# A minibinder against Cas4 from a Thermotogota bacterium

Target, the CRISPR-associated exonuclease Cas4 (possibly one domain of it): MNGGVDTLQNMEVENIDYDKVTGMQVNYYLSCKTKLWLYSHSVSFEHTSDLVKLGRLLHQEYFNSQRKDVFYNGVAFDVIKPNKQIIEVKRGTRVRECDIYQTLYYLYYLEKHGVKGFTAVLTYPRARKKLVLTLGDKERKHLDEIVNGIREIISNPYPPPPKKKKFCKGCAYYDFCFG

Starting binder: MELTPSERDAVREAEEIAREFFGIDPDDDEEFRRLTTRISRSRDGDHRSLTVTFTDPDGRPIIIIFDNP

Structure prediction before any mutation:
């Protein structure tokens, strides 16, 4: 008899919209469009975790400020502070455009759901630096184009042809692209 | 304002980040000079920070903060 006992998954994942563009998809669109395609078509813990991260952004705003320090497993993001900050943590040491736009995308996503007044902090703890970002009209327009570009790429039945770059050596998809 | 050597390195990195954010070519010094630059220090006990702010002509900022540079 399982009718009266709901699974924890129903209560925790009911807000996941698998058709939503995720922050990692924005990152990969700007860093490697082939990786964007491969990532988007794989069933992986990383992709599911990114979808949960988006759902938690909206969910935590609904619950108000009583839960102030919430960490998402694997990546320290979605820390809600009293001053309405989103904190994105990167383990690298070099600031990259793709990291900036991933972070801005979370502000954009909140804004599309009627939530304004947030700032975003992009932090590189290994390099002891951080960026404070806000969303402006130029960035909104660019994110509109990025979201449309993401959807066009992932709707294609084939990935964009891969192009070998220095960072390919550490990519999980190296053998798929060049193997 | 007099910067230490490590603070000068931090400002150079911040300039590279600002060029990336505003879409300014590495060789386009004329466009870069259109940004307003503000540098400030803060201190909390033994922890120091250097804040470098670039603002474009439309008033749009990027703020870069270095911890103990």
């Amino acid at each position: 008899m399982n009718g009266g006992v709901d699974t924890l998954q129903n209560m925790e994942v009911e807000n996941i919209d698998y058709d939503k563009v995720t922050g990692m998809q924005v990152n990969y669109y700007l860093s490697c469009k082939t990786k964007l395609w491969l990532y988007s078509h794989s069933v992986s813990f990383e992709h599911t975790s990114d979808l949960v991260k988006l759902g938690r952004l909206l969910h935590q705003e609904y619950f108000n400020s009583q839960r102030k320090d919430v960490f998402y497993n694997g990546v320290a993001f979605d820390v809600i502070k009293p001053n309405k900050q989103i904190i994105e943590v990167k383990r690298g040491t070099r600031v990259r455009e793709c990291d900036i736009y991933q972070t801005l995308y979370y502000l954009y996503y909140l804004e599309k759901h009627g939530v304004k007044g947030f700032t975003a902090v992009l932090t590189y703890p290994r390099a002891r630096k951080k960026l404070v970002l806000t969303l402006g009209d130029k960035e909104r327009k660019h994110l509109d184009e990025i979201v449309n570009g993401i959807r066009e790429i992932i709707s294609n039945p084939y990935p964009p042809p891969p192009k070998k770059k220095k960072f390919c050596k550490g990519c999980a998809y190296y053998d798929f692209c060049f193997g | 304002m007099e910067l230490t050597p490590s603070e000068r390195d931090a400002v150079r990195e911040a300039e590279e980040i600002a060029r990336e954010f505003f879409g300014i070519d590495p060789d386009d010094d004329e466009e870069f000079r259109r940004l307003t630059t503000r540098i400030s220090r803060s201190r909390d006990g033994d922890h120091r920070s250097l804040t470098v702010t670039f603002t474009d002509p439309d008033g749009r900022p990027i703020i870069i903060i270095f911890d103990n540079p």

The site centred on a target strand, Arg128 to Leu133, which paired with strand 3 of the binder through backbone hydrogen bonds. Beside it, binder helix 1 reached the target's Val95, Glu97, Ile100 and Lys129. The binder has 69 residues, so all higher numbers belong to the target.

All structures and effects here were computed, and none was confirmed by experiment. Each mutant was built from and compared with the parent sequence, the best design up to that point.

## Helix 1 and the paired strand

Ile17Trp/Ile65Val was predicted to be very harmful. In the parent sequence, helix residue Ile17 touched the target's Val95, while strand residue Ile65 lay against Lys130 and shared a backbone hydrogen bond with it. The mutant could not be placed reliably on the target. Tryptophan may have been too bulky, but this pair alone could not show which replacement was responsible.

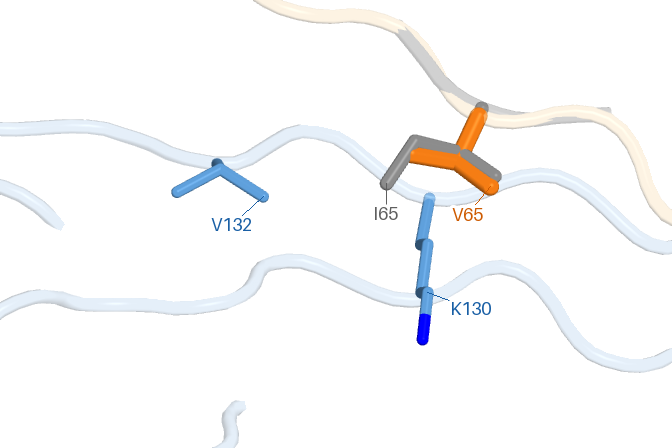
Ile65Val near target Lys130 and Val132, with the mutant laid onto the parent's pose (old side chain gray, new one orange, target residues blue). These views use one predicted model apiece and draw its polar contacts as dashes; a bond that most other predictions lack is treated as absent in the text.

Ile65Val alone was predicted to be harmless, though no improvement, and was not kept. Valine preserved both interactions with Lys130, as might be expected of another β-branched residue suited to a strand. That pointed to Trp17 as the problem in the previous mutant.

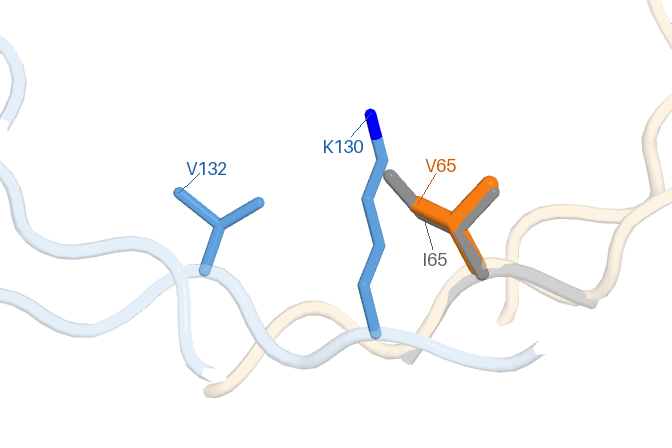
Ile65Val with target Lys130 and Val132.

With Ile17Met/Ile65Val, predicted binding was far weaker, and no dependable complex emerged. Since Val65 had been tolerated, Met17 was the likely cause. Neither a large ring nor a flexible chain had substituted for isoleucine, suggesting that the spot beside Val95 needed its compact, branched shape.

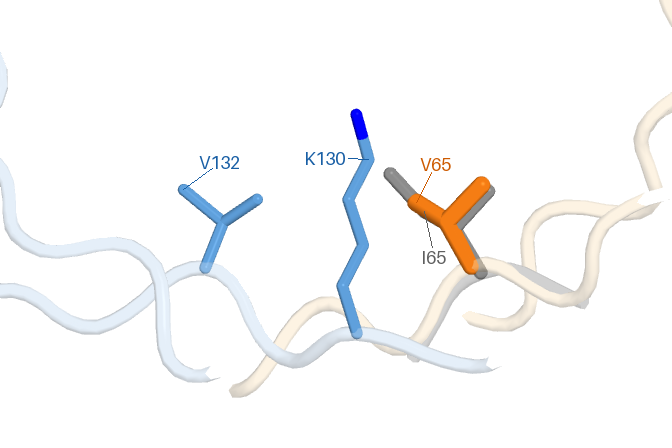
Ile65Val in the double mutant, beside target Lys130 and Val132.

Glu13Arg/Ile65Leu was expected to hurt badly. Helix residue Glu13 had formed a salt bridge with the target's Lys129, and Ile65 had paired with Lys130. The mutant's position was too uncertain to assign contacts. Arginine facing lysine would plausibly turn attraction into repulsion, although leucine may also have contributed.

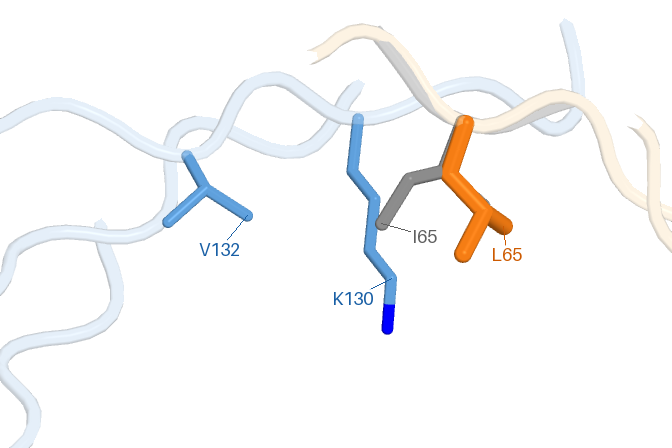
Ile65Leu near target Lys130 and Val132, with the mutant laid onto the parent's pose.

The predicted effect of Glu16Arg was positive, and this mutant became the parent sequence. Neither side chain at this helix position made a consistent target contact. Elsewhere, Ile17 gained contact with the target's Leu131, and Glu13 stopped lying against Lys129 while keeping the salt bridge. The helix may have settled differently, but the contacts offered no direct explanation.

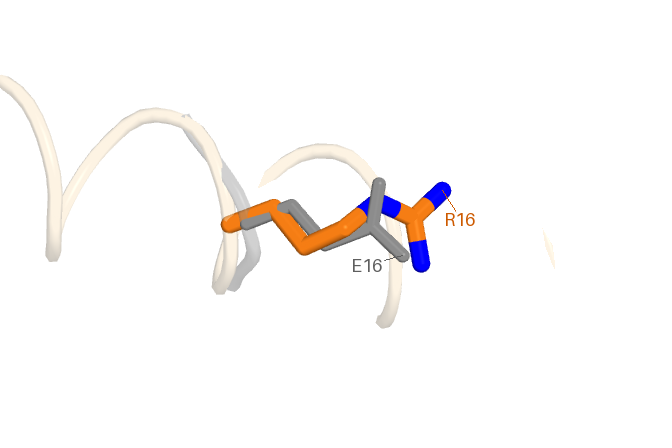
Glu16Arg, with no target residue close enough to be drawn.

## The hydrophobic patch and strand 3

Phe21Leu/Ile64Tyr had a strongly negative predicted effect. In the parent sequence, helix residue Phe21 rested against the target's Ile100, Leu133 and Glu139, and strand residue Ile64 against Leu131. No trustworthy arrangement was found for the mutant. Shrinking one hydrophobic side chain while enlarging the other may have spoiled the fit.

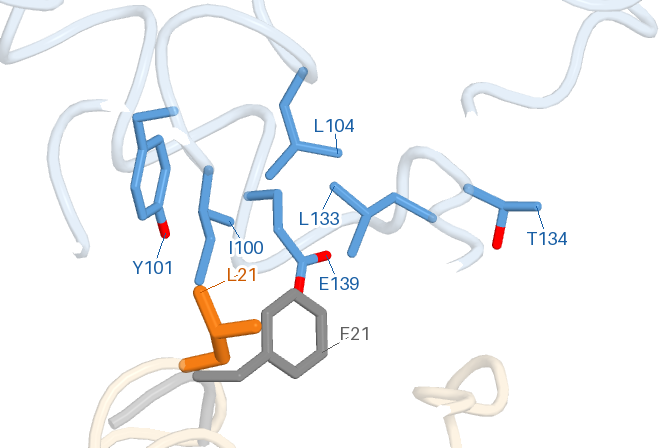
Phe21Leu among target Ile100, Tyr101, Leu104, Leu133, Thr134 and Glu139.

Predicted binding was weaker for Glu20Ala/Phe21Met. Helix residue Glu20 had lain against the target's Glu97 and hydrogen-bonded to its backbone, despite their like charges, whereas alanine only grazed it. Met21 kept Leu133 and Glu139 but exchanged Ile100 for Leu104. Lost coverage at position 20 was a plausible cause, though the two replacements were not separated.

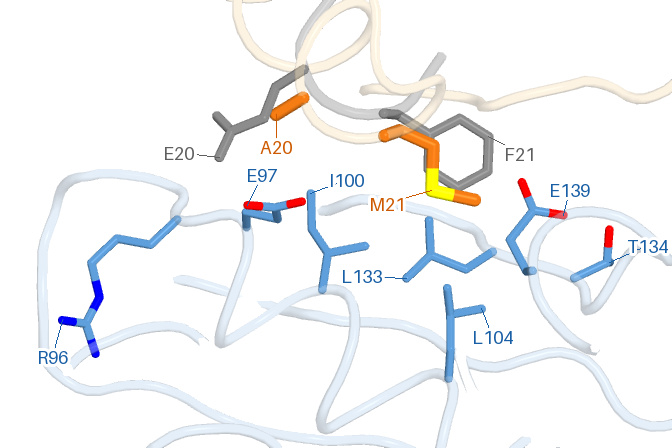
Phe21Met and Glu20Ala near target Arg96, Glu97, Ile100, Leu104, Leu133 and Glu139.

Pro61Arg/Ile65Lys was predicted to do considerable harm. On strand 3, Pro61 had brushed the target's Thr134, while arginine found no lasting partner. Lys65 retained the backbone bond and contact with Lys130. Binder Ile62 gained contact with Leu131, and Asp67 no longer lay against Arg128. These modest shifts hardly explained so large a drop, but added positive charge near a basic target strand, or the loss of proline's rigidity, might have.

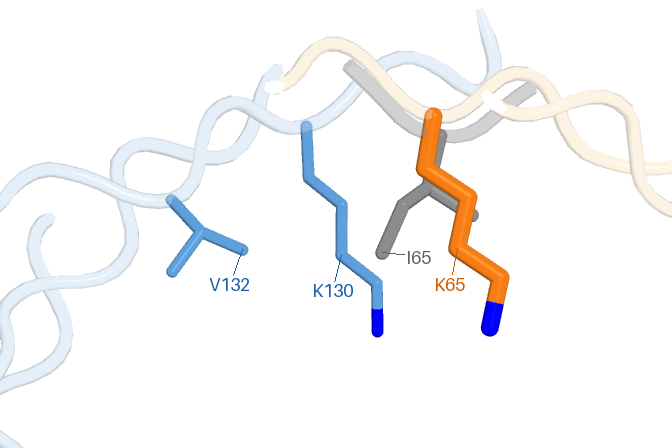
Ile65Lys with target Lys130 and Val132.

Glu13Asp/Phe21Met was expected to help, and both replacements entered the parent sequence. The shorter Asp13 maintained the salt bridge with the target's Lys129. Met21 reached Leu104 as well as phenylalanine's partners Ile100, Leu133 and Glu139, perhaps because its flexible chain could follow the patch. Neither replacement could be credited alone, but Met21 was evidently workable in this setting.

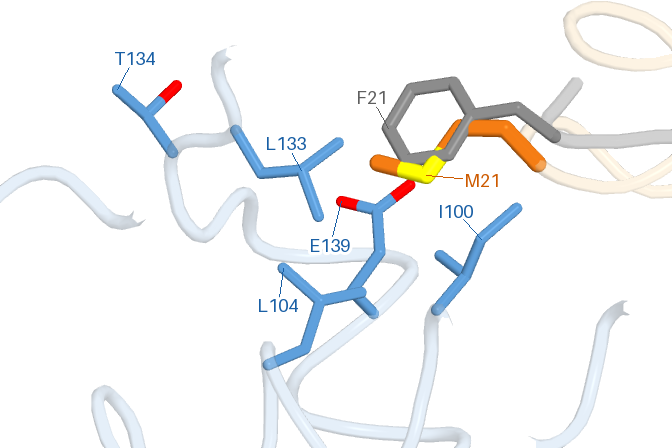
Phe21Met among target Ile100, Leu104, Leu133, Thr134 and Glu139.

## The start of strand 3

Arg60Lys was predicted to be harmful. In the current parent sequence, Arg60 only lay against the target's Gly136. Lysine kept that contact and added a hydrogen bond to the Thr134 backbone and a salt bridge with Glu139, while binder Met21 lost contact with Leu133. The new polar contacts did not account for the decline, but the lost hydrophobic one may have outweighed them.

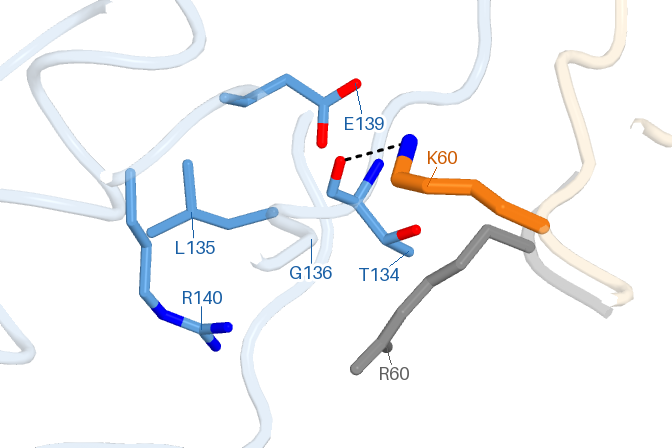
Arg60Lys with target Thr134, Leu135, Gly136, Glu139 and Arg140.

For Ser42Ala/Arg60Gln, predicted binding was stronger, and the pair was carried forward. Position 42, on strand 1, had no regular target contact before or after. Gln60 gave up Gly136 and hydrogen-bonded to both the backbone and side chain of Thr134, while binder Asp56 gained a salt bridge with Lys138. A neutral amide may have suited this loop, although an indirect contribution from Ala42 could not be excluded.

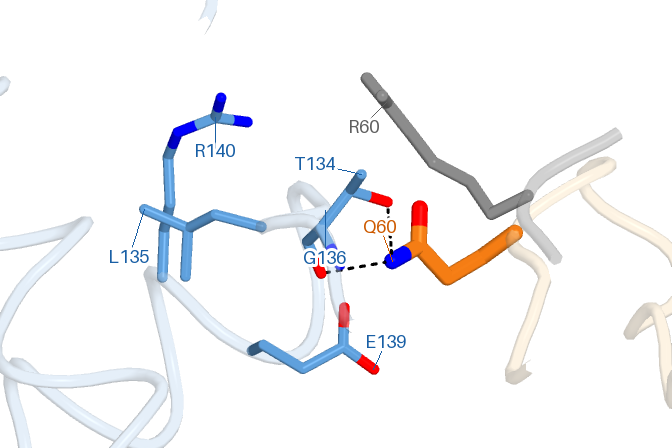
Arg60Gln with target Thr134, Leu135, Gly136, Glu139 and Arg140.

## The contact face of helix 1

The predicted effect of Glu20Gln/Phe22Tyr was sharply negative. Gln20 lost glutamate's backbone hydrogen bond and close contact with the target's Glu97, merely skimming Val95, Arg96 and Glu97. Position 22 traded a faint contact with Glu139 for one with Lys138. The Ile17–Leu131, Ile62–Leu133 and Asp56–Lys138 interactions also disappeared, suggesting a general loosening that outweighed any relief of charge repulsion.

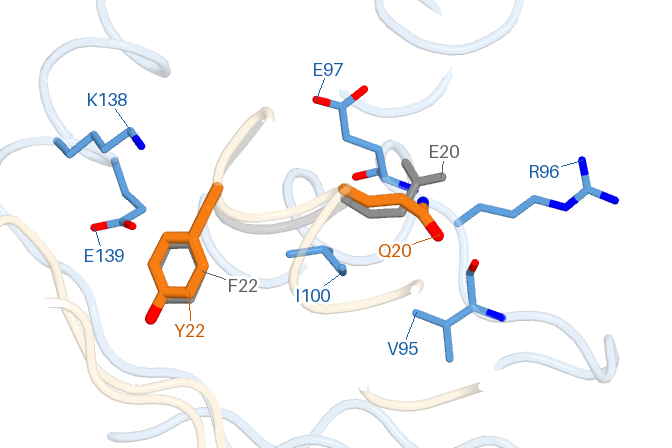
Glu20Gln and Phe22Tyr near target Val95, Arg96, Glu97, Ile100, Lys138 and Glu139.

Arg16Ile/Ile64Ala was expected to hurt severely. In this parent sequence, Arg16 lay against the target's Arg94 and hydrogen-bonded to the Val95 backbone, despite the nearby positive charges of Arg94 and Lys129. Ile64 covered Leu131. The mutant had no credible modelled placement. Isoleucine cannot supply that side-chain hydrogen bond and alanine would cover little of Leu131, so either loss could have mattered.

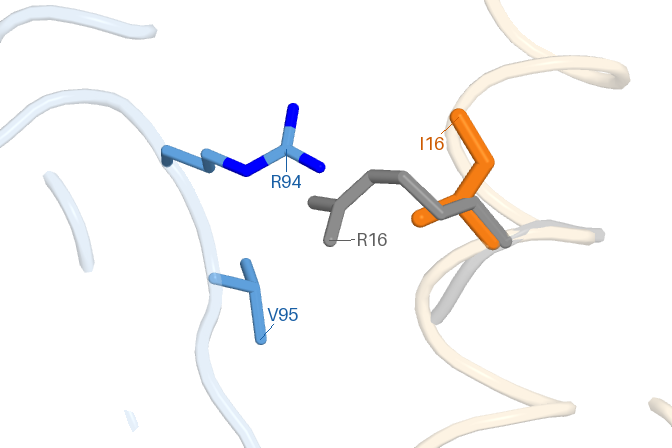
Arg16Ile near target Arg94 and Val95, with the mutant laid onto the parent's pose.

Met21Ala/Phe66Thr left predicted binding much weaker. Ala21 kept the target's Ile100 but lost Leu104, Leu133 and Glu139. On strand 3, Phe66 had rested against Lys129, whereas threonine made only glancing contact with it and Arg128. Ile64 gained contact with Lys129, and the like-charge pairs Arg16–Lys129 and Glu20–Glu97 separated, but this apparently could not offset the lost nonpolar bulk.

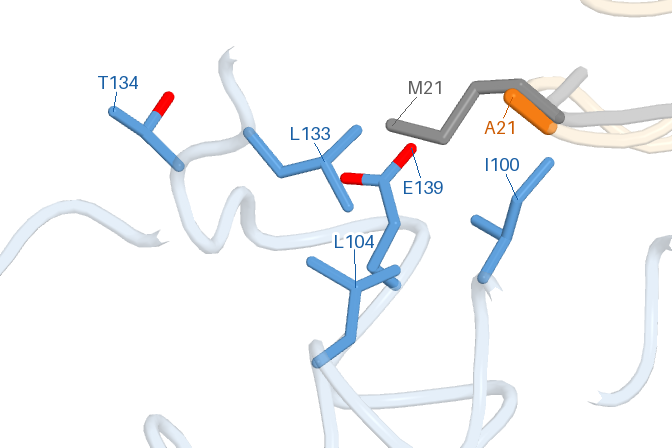
Met21Ala near target Ile100, Leu104, Leu133, Thr134 and Glu139.

Glu20Leu/Met21Phe was predicted to be helpful and was kept. Leu20 gave up the backbone hydrogen bond but removed the like-charge pairing with the target's Glu97, and nestled against Arg96, Glu97 and Ile100. Phe21 held Leu104, Leu133 and Glu139 but not Ile100. Binder Gln60 exchanged its bond to the Thr134 side chain for one to Glu139. The two hydrophobic residues seemed to share the patch, though neither was tested alone.

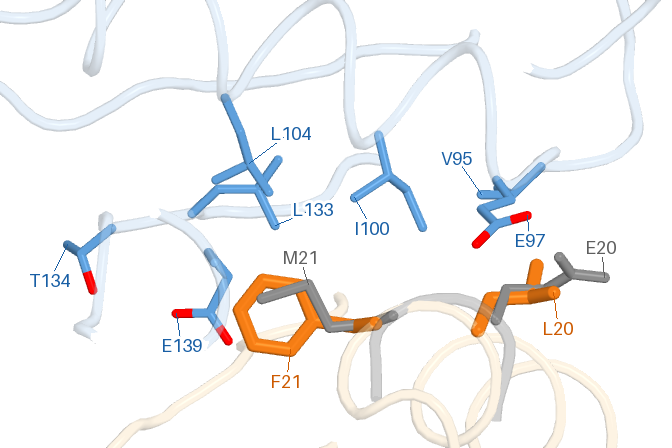
Met21Phe and Glu20Leu among target Val95, Glu97, Ile100, Leu104, Leu133, Thr134 and Glu139.

## The resulting interface

This last mutant was the best overall, with a confidently modelled interface and far stronger predicted binding than the start. It carried Glu13Asp/Glu16Arg/Glu20Leu/Ser42Ala/Arg60Gln, with position 21 back to phenylalanine.

Final binder: MELTPSERDAVRDAERIARLFFGIDPDDDEEFRRLTTRISRARDGDHRSLTVTFTDPDGQPIIIIFDNP

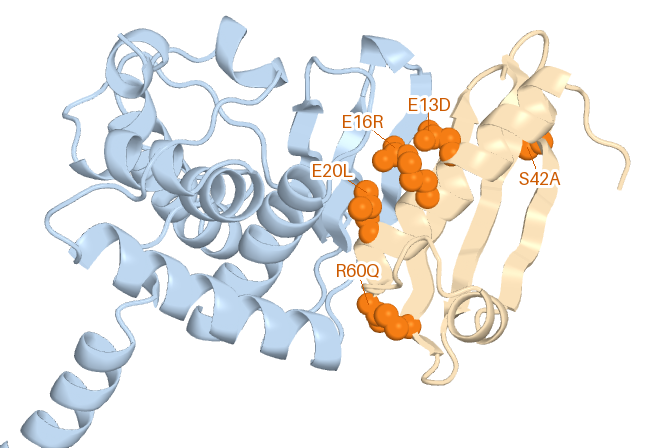
The final complex, with the target pale blue, the binder pale orange and side chains that differ from the start as orange spheres.

The predictions favored a binder strand paired with the target through the backbones of positions 63, 65 and 67, with Ile62 against Leu133, Ile64 against Leu131, Phe66 against Lys129, and isoleucine or valine at 65. At position 60, they favored glutamine near Thr134, at least alongside Ala42, over arginine or lysine.

On the binder helix, they favored an acid at 13 facing Lys129, arginine at 16 near the Val95 backbone, and isoleucine at 17 against Val95 and Leu131. The patch formed by Ile100, Leu104 and Leu133 was best served by leucine at 20 with phenylalanine at 21, where methionine also worked.

The predictions argued against tryptophan or methionine at 17 and lysine at 60. On evidence from double mutants only, they also disfavored positive charge at 13, 61 or 65, alanine or glutamine at 20, tyrosine at 64, and smaller side chains at 21, 64 or 66.